Q: What chemical problem does this site pose?

A: The target, the FKBP-type PPIase domain of Dictyostelium discoideum FK506-binding protein 4, has an aromatic, greasy pocket bordered by charged and polar loops. A binder must cover nonpolar surface without stranding polar groups. All structures and outcomes here are computed, not measured.

Q: The target sequence is: GKKVGVKYIGKLTNGKTFDSSLRTPFTFRIGIREVIRGWDIGVASMKVGGKRRLTIPADLAYGRSGAPPSIPPNATLIFDVELVSCA

The starting antibody Fv is: VH: QVQLVQSGAEVKKPGSSVKVSCKASGGFLDSDVISWVRQAPGQGLEWMGGIFFNYGDTNYAQKFQGRVTITADESTSTAYMELSSLRSEDTAVYYCARRNFLQPFFAFWGQGTLVTVSS VL: DIQMTQSPSSLSASVGDRVTITCRASQSVDDVLNWYQQKPGKAPKLLIYAADILYSGVPSRFSGSGSGTDFTLTISSLQPEDFATYYCQQMLGRQYTFGQGTKVEIK

Predicted complex (target, then binder):
């Protein structure tokens, strides 16, 4: 439920970047499903200043449908994340 | 605060095109998806499509494929929706909405732009 | 496309009433189902996301339930400011679709 700020870059397994927020932290409330489930799990244990690579299987991301335009069906997602704030 | 400001109301003739703008105060982020939703008078909400602001990738509702073009101008932090071959049934309020790609909901909306198509 | 059908299309209710609105998807949308409130002349306002999670600042009298194809929005004790039109929306599929709306009117 705490508000977190995260810088990140997301890639498909073929190396193609589909999303990033490297210059400005993306802020959201952790653990209340404001984001894909893999982020709630993977970011919840981080400490401020921490960096982590998250490999998120499709069932914790966008599943069989994917997410147009960038995420194909059944995609595993790789995020490099940095937790920059937690309130 | 996130604030989306859209261009003003327009009156158009059938067969013409309209281009509605949507600007975020403080700018759009790399990860922003700008979506367009319309509402005809007395009718429900209808998703038209969206654009990944800084990447330019688009996703259009099948109903509007071929008539709608959604674009973004990074230098002005503005997204645009252009609808061509206008008909009277395109009379509607057109809303833009902003979300992060990771968030499957529309929490931030523009004020709406009334487009009237009349002969 | 996944079609979303709301029931009822409209209802009349008094302040203090319990109001229930249903939303049915033509195929499973898992829990990727949102509810919006809209008042005349205003943009929609997010109430609930992920089927049952209240958005920030939304009063606790609103609640959501369901998964798969059948979803419910409940207002436990209707207030004067709750007379509005309510929309469900799925964002699991490749096309993001809204229900046709449910208008809640004063009795």
């Amino acid at each position: 439920g705490k508000k977190v700020g995260v810088k990140y870059i997301g890639k498909l397994t073929n190396g193609k970047t589909f999303d990033s927020s490297l210059r400005t932290p993306f802020t959201f409330r952790i653990g209340i499903r404001e984001v894909i489930r893999g982020w709630d799990i993977g970011v919840a244990s981080m400490k401020v200043g921490g960096k982590r690579r998250l490999t998120i299987p499709a069932d914790l991301a966008y599943g069989r449908s994917g997410a147009p335009p960038s995420i194909p069906p059944n995609a595993t997602l790789i995020f490099d994340v940095e937790l920059v704030s937690c309130a | 605060q996130v604030q989306l400001v859209q261009s003003g109301a327009e009156v158009k003739k059938p067969g013409s095109s309209v281009k509605v703008s949507c600007k975020a105060s403080g700018g759009f982020l790399d990860s922003d998806v700008i979506s367009w939703v319309r509402q005809a008078p007395g009718q429900g909400l209808e998703w038209m499509g969206g654009i990944f602001f800084n990447y330019g990738d688009t996703n259009y509702a099948q109903k509007f494929q071929g008539r709608v073009t959604i674009t973004a101008d990074e230098s002005t932090s503005t997204a645009y929706m252009e609808l061509s071959s206008l008909r009277s049934e395109d009379t509607a309020v057109y809303y833009c909405a902003r979300r992060n790609f990771l968030q499957p909901f529309f929490a931030f909306w523009g004020q709406g732009t009334l487009v009237t198509v009349s002969s | 496309d996944i079609q979303m059908t709301q029931s009822p299309s409209s209802l009349s209710a008094s302040v203090g009433d319990r109001v229930t609105i249903t939303c049915r998807a033509s195929q499973s949308v898992d829990d990727v189902l949102n509810w919006y409130q809209q008042k005349p002349g205003k943009a929609p306002k997010l109430l609930i996301y992920a089927a049952d999670i209240l958005y920030s600042g939304v009063p606790s009298r609103f609640s959501g339930s369901g998964s798969g194809t059948d979803f419910t929005l409940t207002i436990s004790s209707l207030q004067p400011e709750d007379f509005a039109t309510y929309y469900c929306q799925q964002m699991l599929g490749r096309q993001y679709t809204f229900g046709q709306g449910t208008k809640v009117e004063i009795k």

How are residues identified?

A: Numbering runs sequentially along each chain. Binder residues carry VH or VL; the rest are the target's. Each step is made on the current lead and compared with it.

Q: What does VL Leu54Phe/VL Gly93Asp do?

A: VL Leu54 has no steady contact, and VL Gly93 grazes target Ser65. The variant comes out far behind in the prediction, without a reliable pose. Such sparse contacts don't explain why.

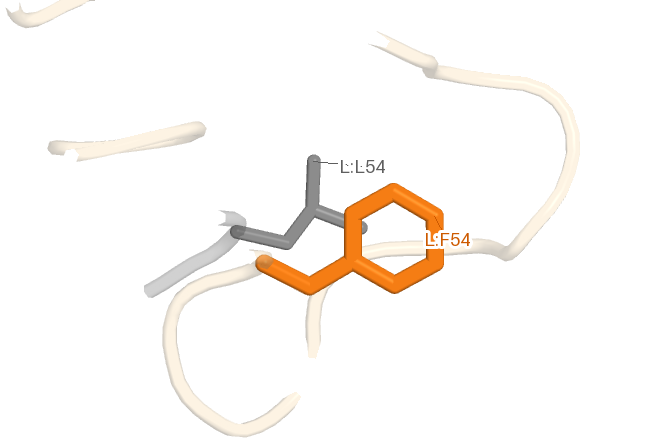
VL Leu54Phe, with no target residue near enough to draw; close-ups show old side chains gray, new ones orange and target residues blue. In every panel, a dashed line is a polar contact in that particular model; the text counts only contacts that most of the models share.

Q: And VH Asn100Ile/VL Ser56Asp?

A: VH Asn100, in CDR-H3, rests on target Phe26; VL Ser56 brushes Arg29. The model finds binding much less likely and cannot place the antibody confidently. Branched isoleucine may suit this spot poorly, though either substitution could be responsible.

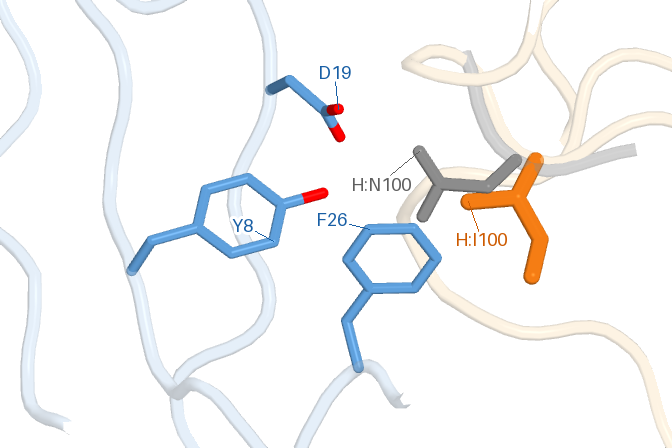
VH Asn100Ile with target Tyr8, Asp19 and Phe26.

Q: What about VH Asp57Glu/VL Tyr49Asn?

A: VH Asp57 touches target Pro69 and hydrogen-bonds to Ser70. Framework VL Tyr49 bonds to Ile32's backbone and lies against Glu34. The prediction is about level, so the lead stands. The longer glutamate keeps those contacts and adds a Lys16 salt bridge, while asparagine bonds to Arg33's backbone. Gains may offset lost ring packing.

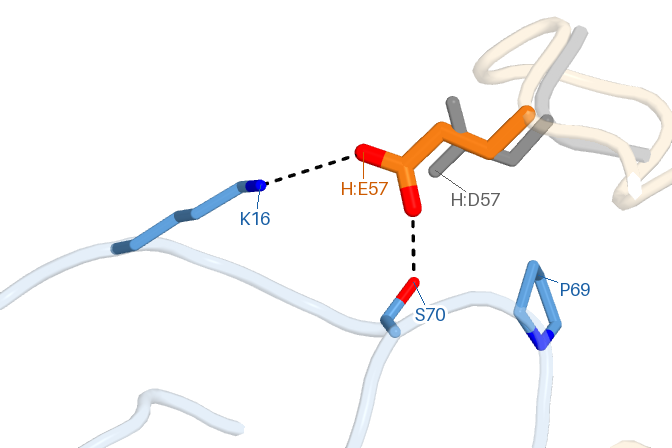
VH Asp57Glu with target Lys16, Pro69 and Ser70.

Q: How does VH Ser31Lys/VL Tyr49Phe fare?

A: VH Ser31 skims target Tyr8, Asp19, Ser20 and Ser21; VL Tyr49 bonds to Ile32's backbone. This pair is predicted to bind far more weakly, with no dependable pose. Lysine may crowd the site, and phenylalanine lacks the hydrogen bonding that tyrosine and asparagine offer.

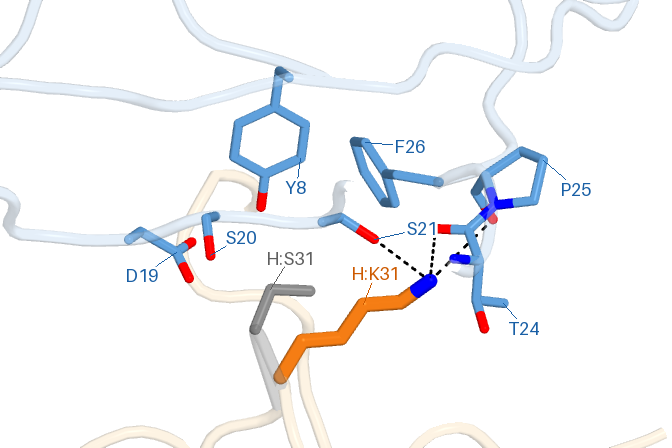
VH Ser31Lys with target Tyr8, Asp19, Ser20 and Ser21.

Q: And VH Leu102Val/VL Gly93Lys?

A: VH Leu102 sits among target Tyr8, Phe26, Val35, Ile36, Trp39 and Phe79; VL Gly93 grazes Ser65. The variant is greatly inferior by the score, its placement uncertain. Valine may be too short to fill the pocket.

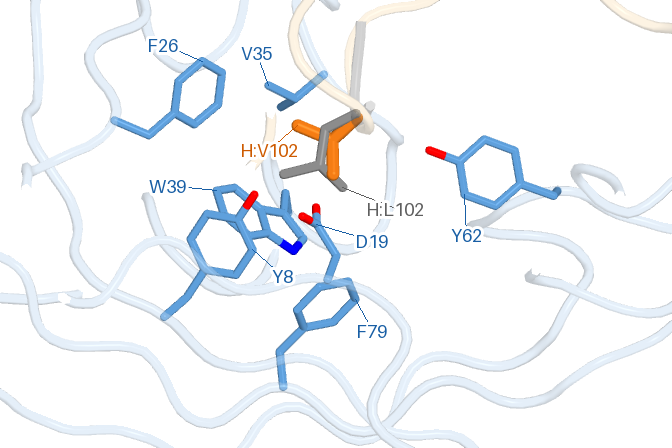
VH Leu102Val with target Phe26, Val35, Trp39 and Phe79.

Q: What happens with VH Phe101Leu/VL Leu92Tyr?

A: VH Phe101 contacts target Phe18, Asp19, Tyr62, Ala67 and Ile71, its backbone bonding to Tyr62. VL Leu92 brushes Ser65 and Gly66. The pair comes out ahead in the prediction and becomes the current lead. VH Leu101 keeps Phe18, Asp19, Ile71 and the Tyr62 bond. VL Tyr92's backbone bonds to Ser65, and VH Leu102 gains a backbone-to-backbone bond with Ile36. The smaller side chain may let CDR-H3 settle, but neither substitution is isolated.

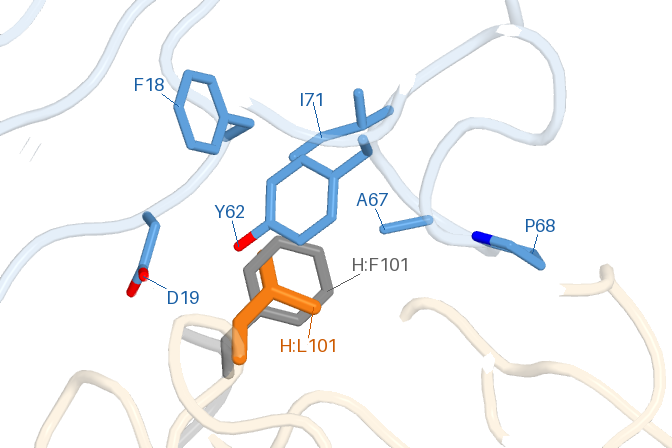
VH Phe101Leu with target Phe18, Asp19, Tyr62 and Ile71.

Q: And VH Asn100Val/VL Arg94Asp?

A: VH Asn100 now hydrogen-bonds to target Tyr8 beside Phe26. VL Arg94 bonds to Ser65's backbone and leans on Pro68. Binding is far less likely, by the model, and no trustworthy pose emerges. Valine, like isoleucine, lacks a hydrogen-bonding side chain, and aspartate lacks arginine's reach and donors; either could matter.

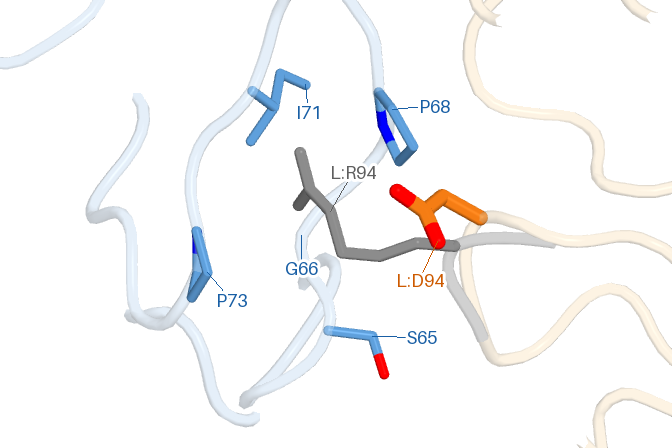
VL Arg94Asp, overlaid on the earlier design's pose, with target Ser65, Gly66 and Pro68.

Q: What of VH Phe52Ile/VL Gly93Ser?

A: VH Phe52, in CDR-H2, lies against target Phe18 and Asp19; VL Gly93 grazes Ser65. The prediction puts this far behind, with the pose unresolved. Isoleucine may be a poor replacement for a flat ring, or serine may strain CDR-L3.

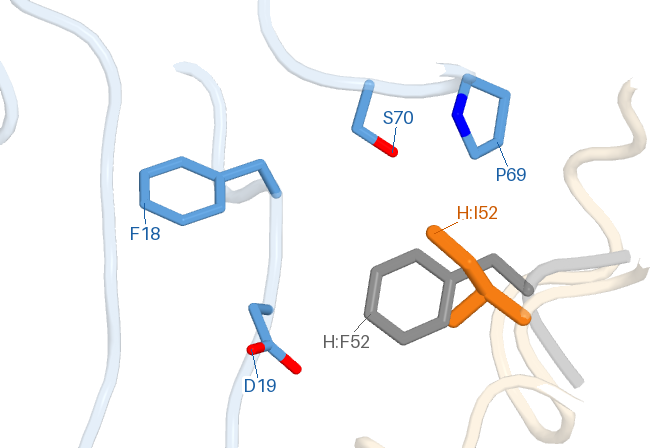
VH Phe52Ile with target Phe18, Asp19, Pro69 and Ser70.

Q: How about VH Leu101His/VL Gln95Ser?

A: VH Leu101 touches target Phe18, Asp19 and Ile71; VL Gln95 has no lasting contact. The variant is predicted to bind more weakly. Histidine adds hydrogen bonds to Asp19 and Tyr62 but loses Ile71, and serine stays uninvolved. Those bonds may not repay the cost of burying a polar ring.

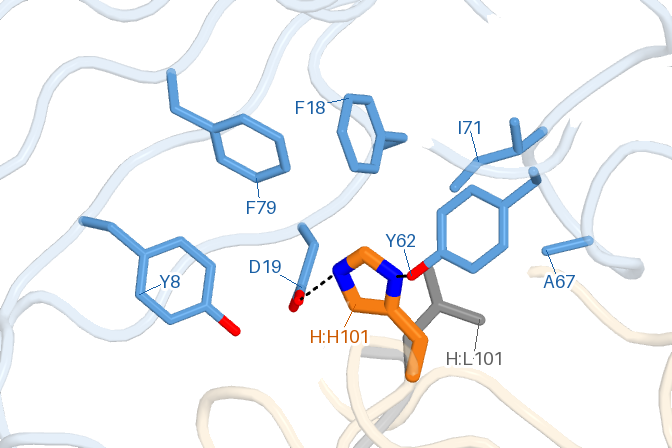
VH Leu101His with target Phe18, Asp19, Tyr62 and Ile71.

Q: And VH Asp57Met/VH Leu102Phe?

A: VH Asp57 touches target Pro69, while VH Leu102 fills the pocket by Trp39. By the score this is far inferior, and the pose is unreliable. Phenylalanine may be too bulky where valine seemed too small, though both came with another substitution.

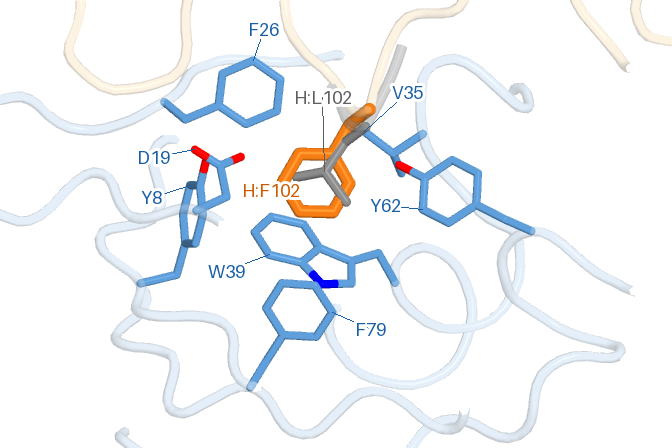
VH Leu102Phe with target Tyr8, Phe26, Trp39 and Phe79.

Q: What does VH Asn54Gln/VL Ile53Arg do?

A: VH Asn54 makes no steady contact; VL Ile53 rests on target Arg33. Predicted to bind more tightly, this becomes the current lead. Glutamine hydrogen-bonds to Ser20's side chain and backbone. Arginine lies along Ile32 and Arg33, bonding to Ile32's backbone, and VH Gln103 gains a bond to Glu34's backbone. Longer reach may outweigh the like charge near Arg33.

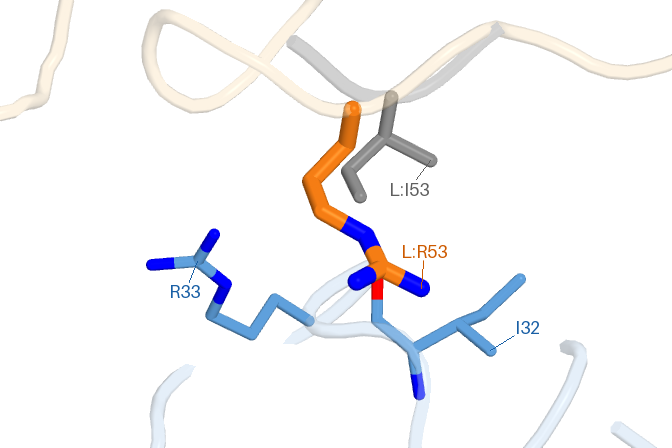
VL Ile53Arg with target Ile32 and Arg33.

Q: And VH Asp57Leu/VH Pro104Arg?

A: VH Asp57 touches target Pro69; VH Pro104 has no consistent partner. The variant is superior by the score and takes over as lead. Leucine only skims Pro69 and Ser70, while arginine lies against Tyr62. VH Gln103 shifts its bond from Glu34's backbone to the side chain. Added packing or a freer CDR-H3 may help, but the credit cannot be divided.

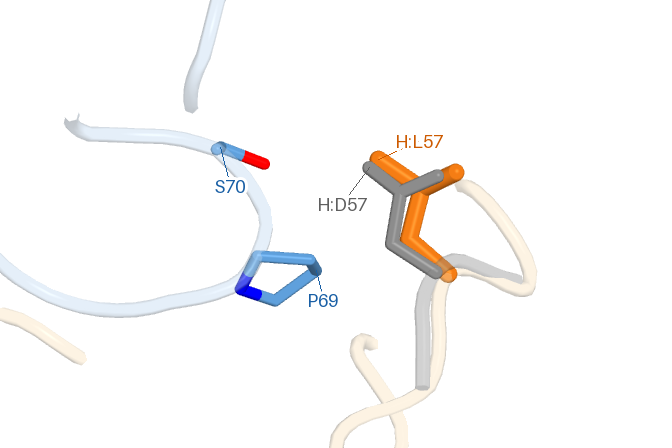
VH Asp57Leu with target Pro69 and Ser70.

Q: What about VL Tyr55Glu/VL Gly93Ser?

A: VL Tyr55 has no steady contact; VL Gly93 grazes target Ser65. The model rates binding less likely. Serine still grazes Ser65, but glutamate sits near Glu34, suggesting repulsion. VH Asp30 gains backbone partners at Leu22 and Arg23, while VH Tyr55 loses its Ser20 bond and VH Asn100 its Tyr8 bond.

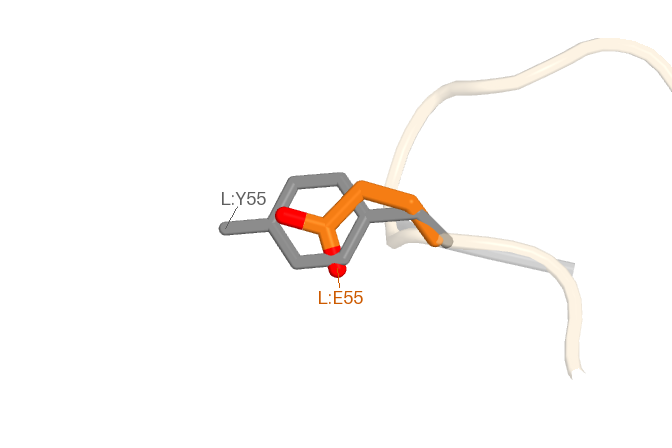
VL Tyr55Glu, with no target residue near enough to draw.

Q: And VH Leu29Asp/VH Tyr55Phe?

A: VH Leu29 rests on target Thr24; VH Tyr55 touches Asp19 and hydrogen-bonds to Ser20. This comes out behind in the prediction. Aspartate scarcely reaches Thr24, and phenylalanine, lacking the hydroxyl, moves to Thr17 and Phe18. VH Ser31 gains hydrogen bonds, but VH Asn100 loses Tyr8. The losses apparently dominate.

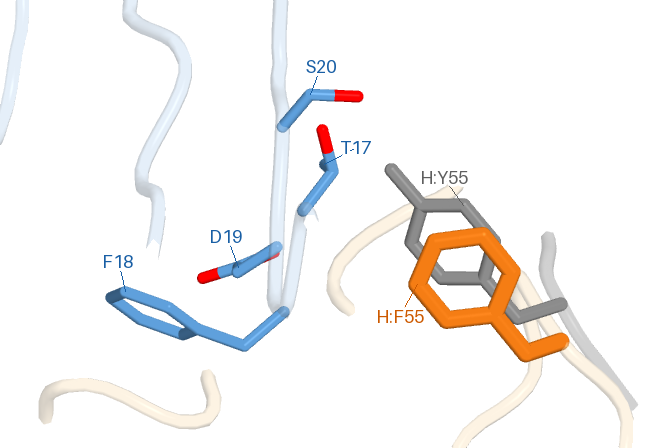
VH Tyr55Phe with target Thr17, Phe18, Asp19 and Ser20.

Q: How does VH Leu101Ala/VL Gly93Lys fare?

A: VH Leu101 contacts target Phe18 and Asp19; VL Gly93 grazes Ser65. Predicted binding is much weaker. Alanine keeps the backbone bond to Tyr62 but loses the packing, probably leaving a gap. Lysine finds no steady partner, and neighboring VL Arg94 loses its Ser65 bond.

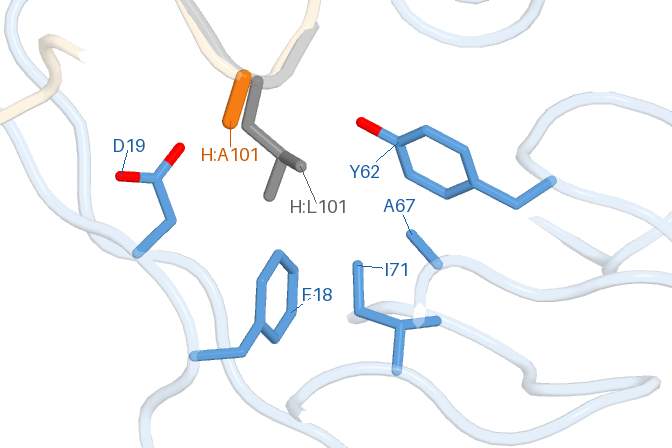
VH Leu101Ala with target Phe18, Asp19 and Tyr62.

Q: And VH Asn59Tyr/VL Asp31Asn?

A: VH Asn59 touches target Pro68; VL Asp31 forms a salt bridge with Arg33. The score is essentially unchanged, so the lead stays. Tyrosine covers Pro68 and Pro69, but both VL Asn31 and VL Asp52 lack the former bridges to Arg33. Better packing may balance lost charge pairing.

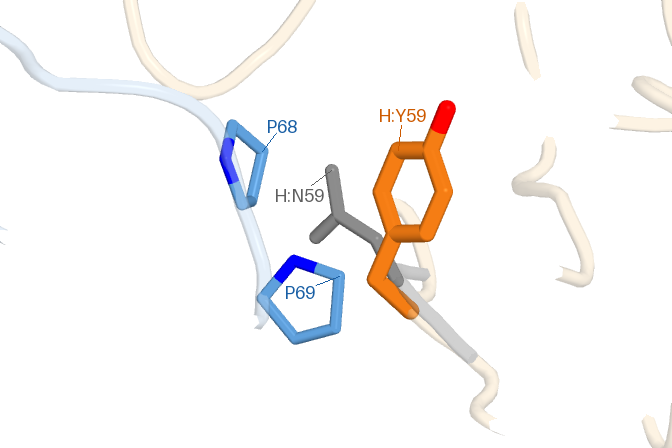
VH Asn59Tyr with target Pro68 and Pro69.

Q: Which design is best overall?

A: The one carrying VH Asn54Gln/Asp57Leu/Phe101Leu/Pro104Arg and VL Ile53Arg/Leu92Tyr. It comes out far ahead of the start in the prediction, with a confidently modelled interface.

Its sequence is: VH: QVQLVQSGAEVKKPGSSVKVSCKASGGFLDSDVISWVRQAPGQGLEWMGGIFFQYGLTNYAQKFQGRVTITADESTSTAYMELSSLRSEDTAVYYCARRNLLQRFFAFWGQGTLVTVSS VL: DIQMTQSPSSLSASVGDRVTITCRASQSVDDVLNWYQQKPGKAPKLLIYAADRLYSGVPSRFSGSGSGTDFTLTISSLQPEDFATYYCQQMYGRQYTFGQGTKVEIK

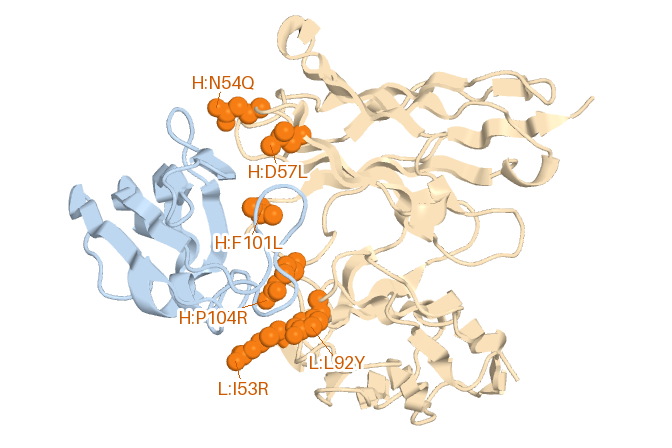
The final complex, target pale blue and binder pale orange, with side chains changed from the start as orange spheres.

Q: What does this target want from a binder?

A: The predictions favor a CDR-H3 with mid-sized nonpolar side chains: VH Leu102 in the Trp39 pocket and VH Leu101 against Phe18, with backbone bonds to Ile36 and Tyr62. Around them, they favor hydrogen bonders: VH Asn100 for Tyr8, VH Tyr55 for Ser20, VH Gln103 for Glu34, and VL Tyr49 and VL Arg94 for loop backbone. VH Phe52 and VH Arg104 add packing, while VH Asp30 pairs with Arg23, and VL Asp31 and VL Asp52 with Arg33.

Since substitutions came in pairs, the cautions are inferences. The predictions disfavor resizing VH Leu102, putting tiny or polar residues at VH 101, making VH 100 nonpolar, replacing VL Gly93, and placing an acid near target Glu34.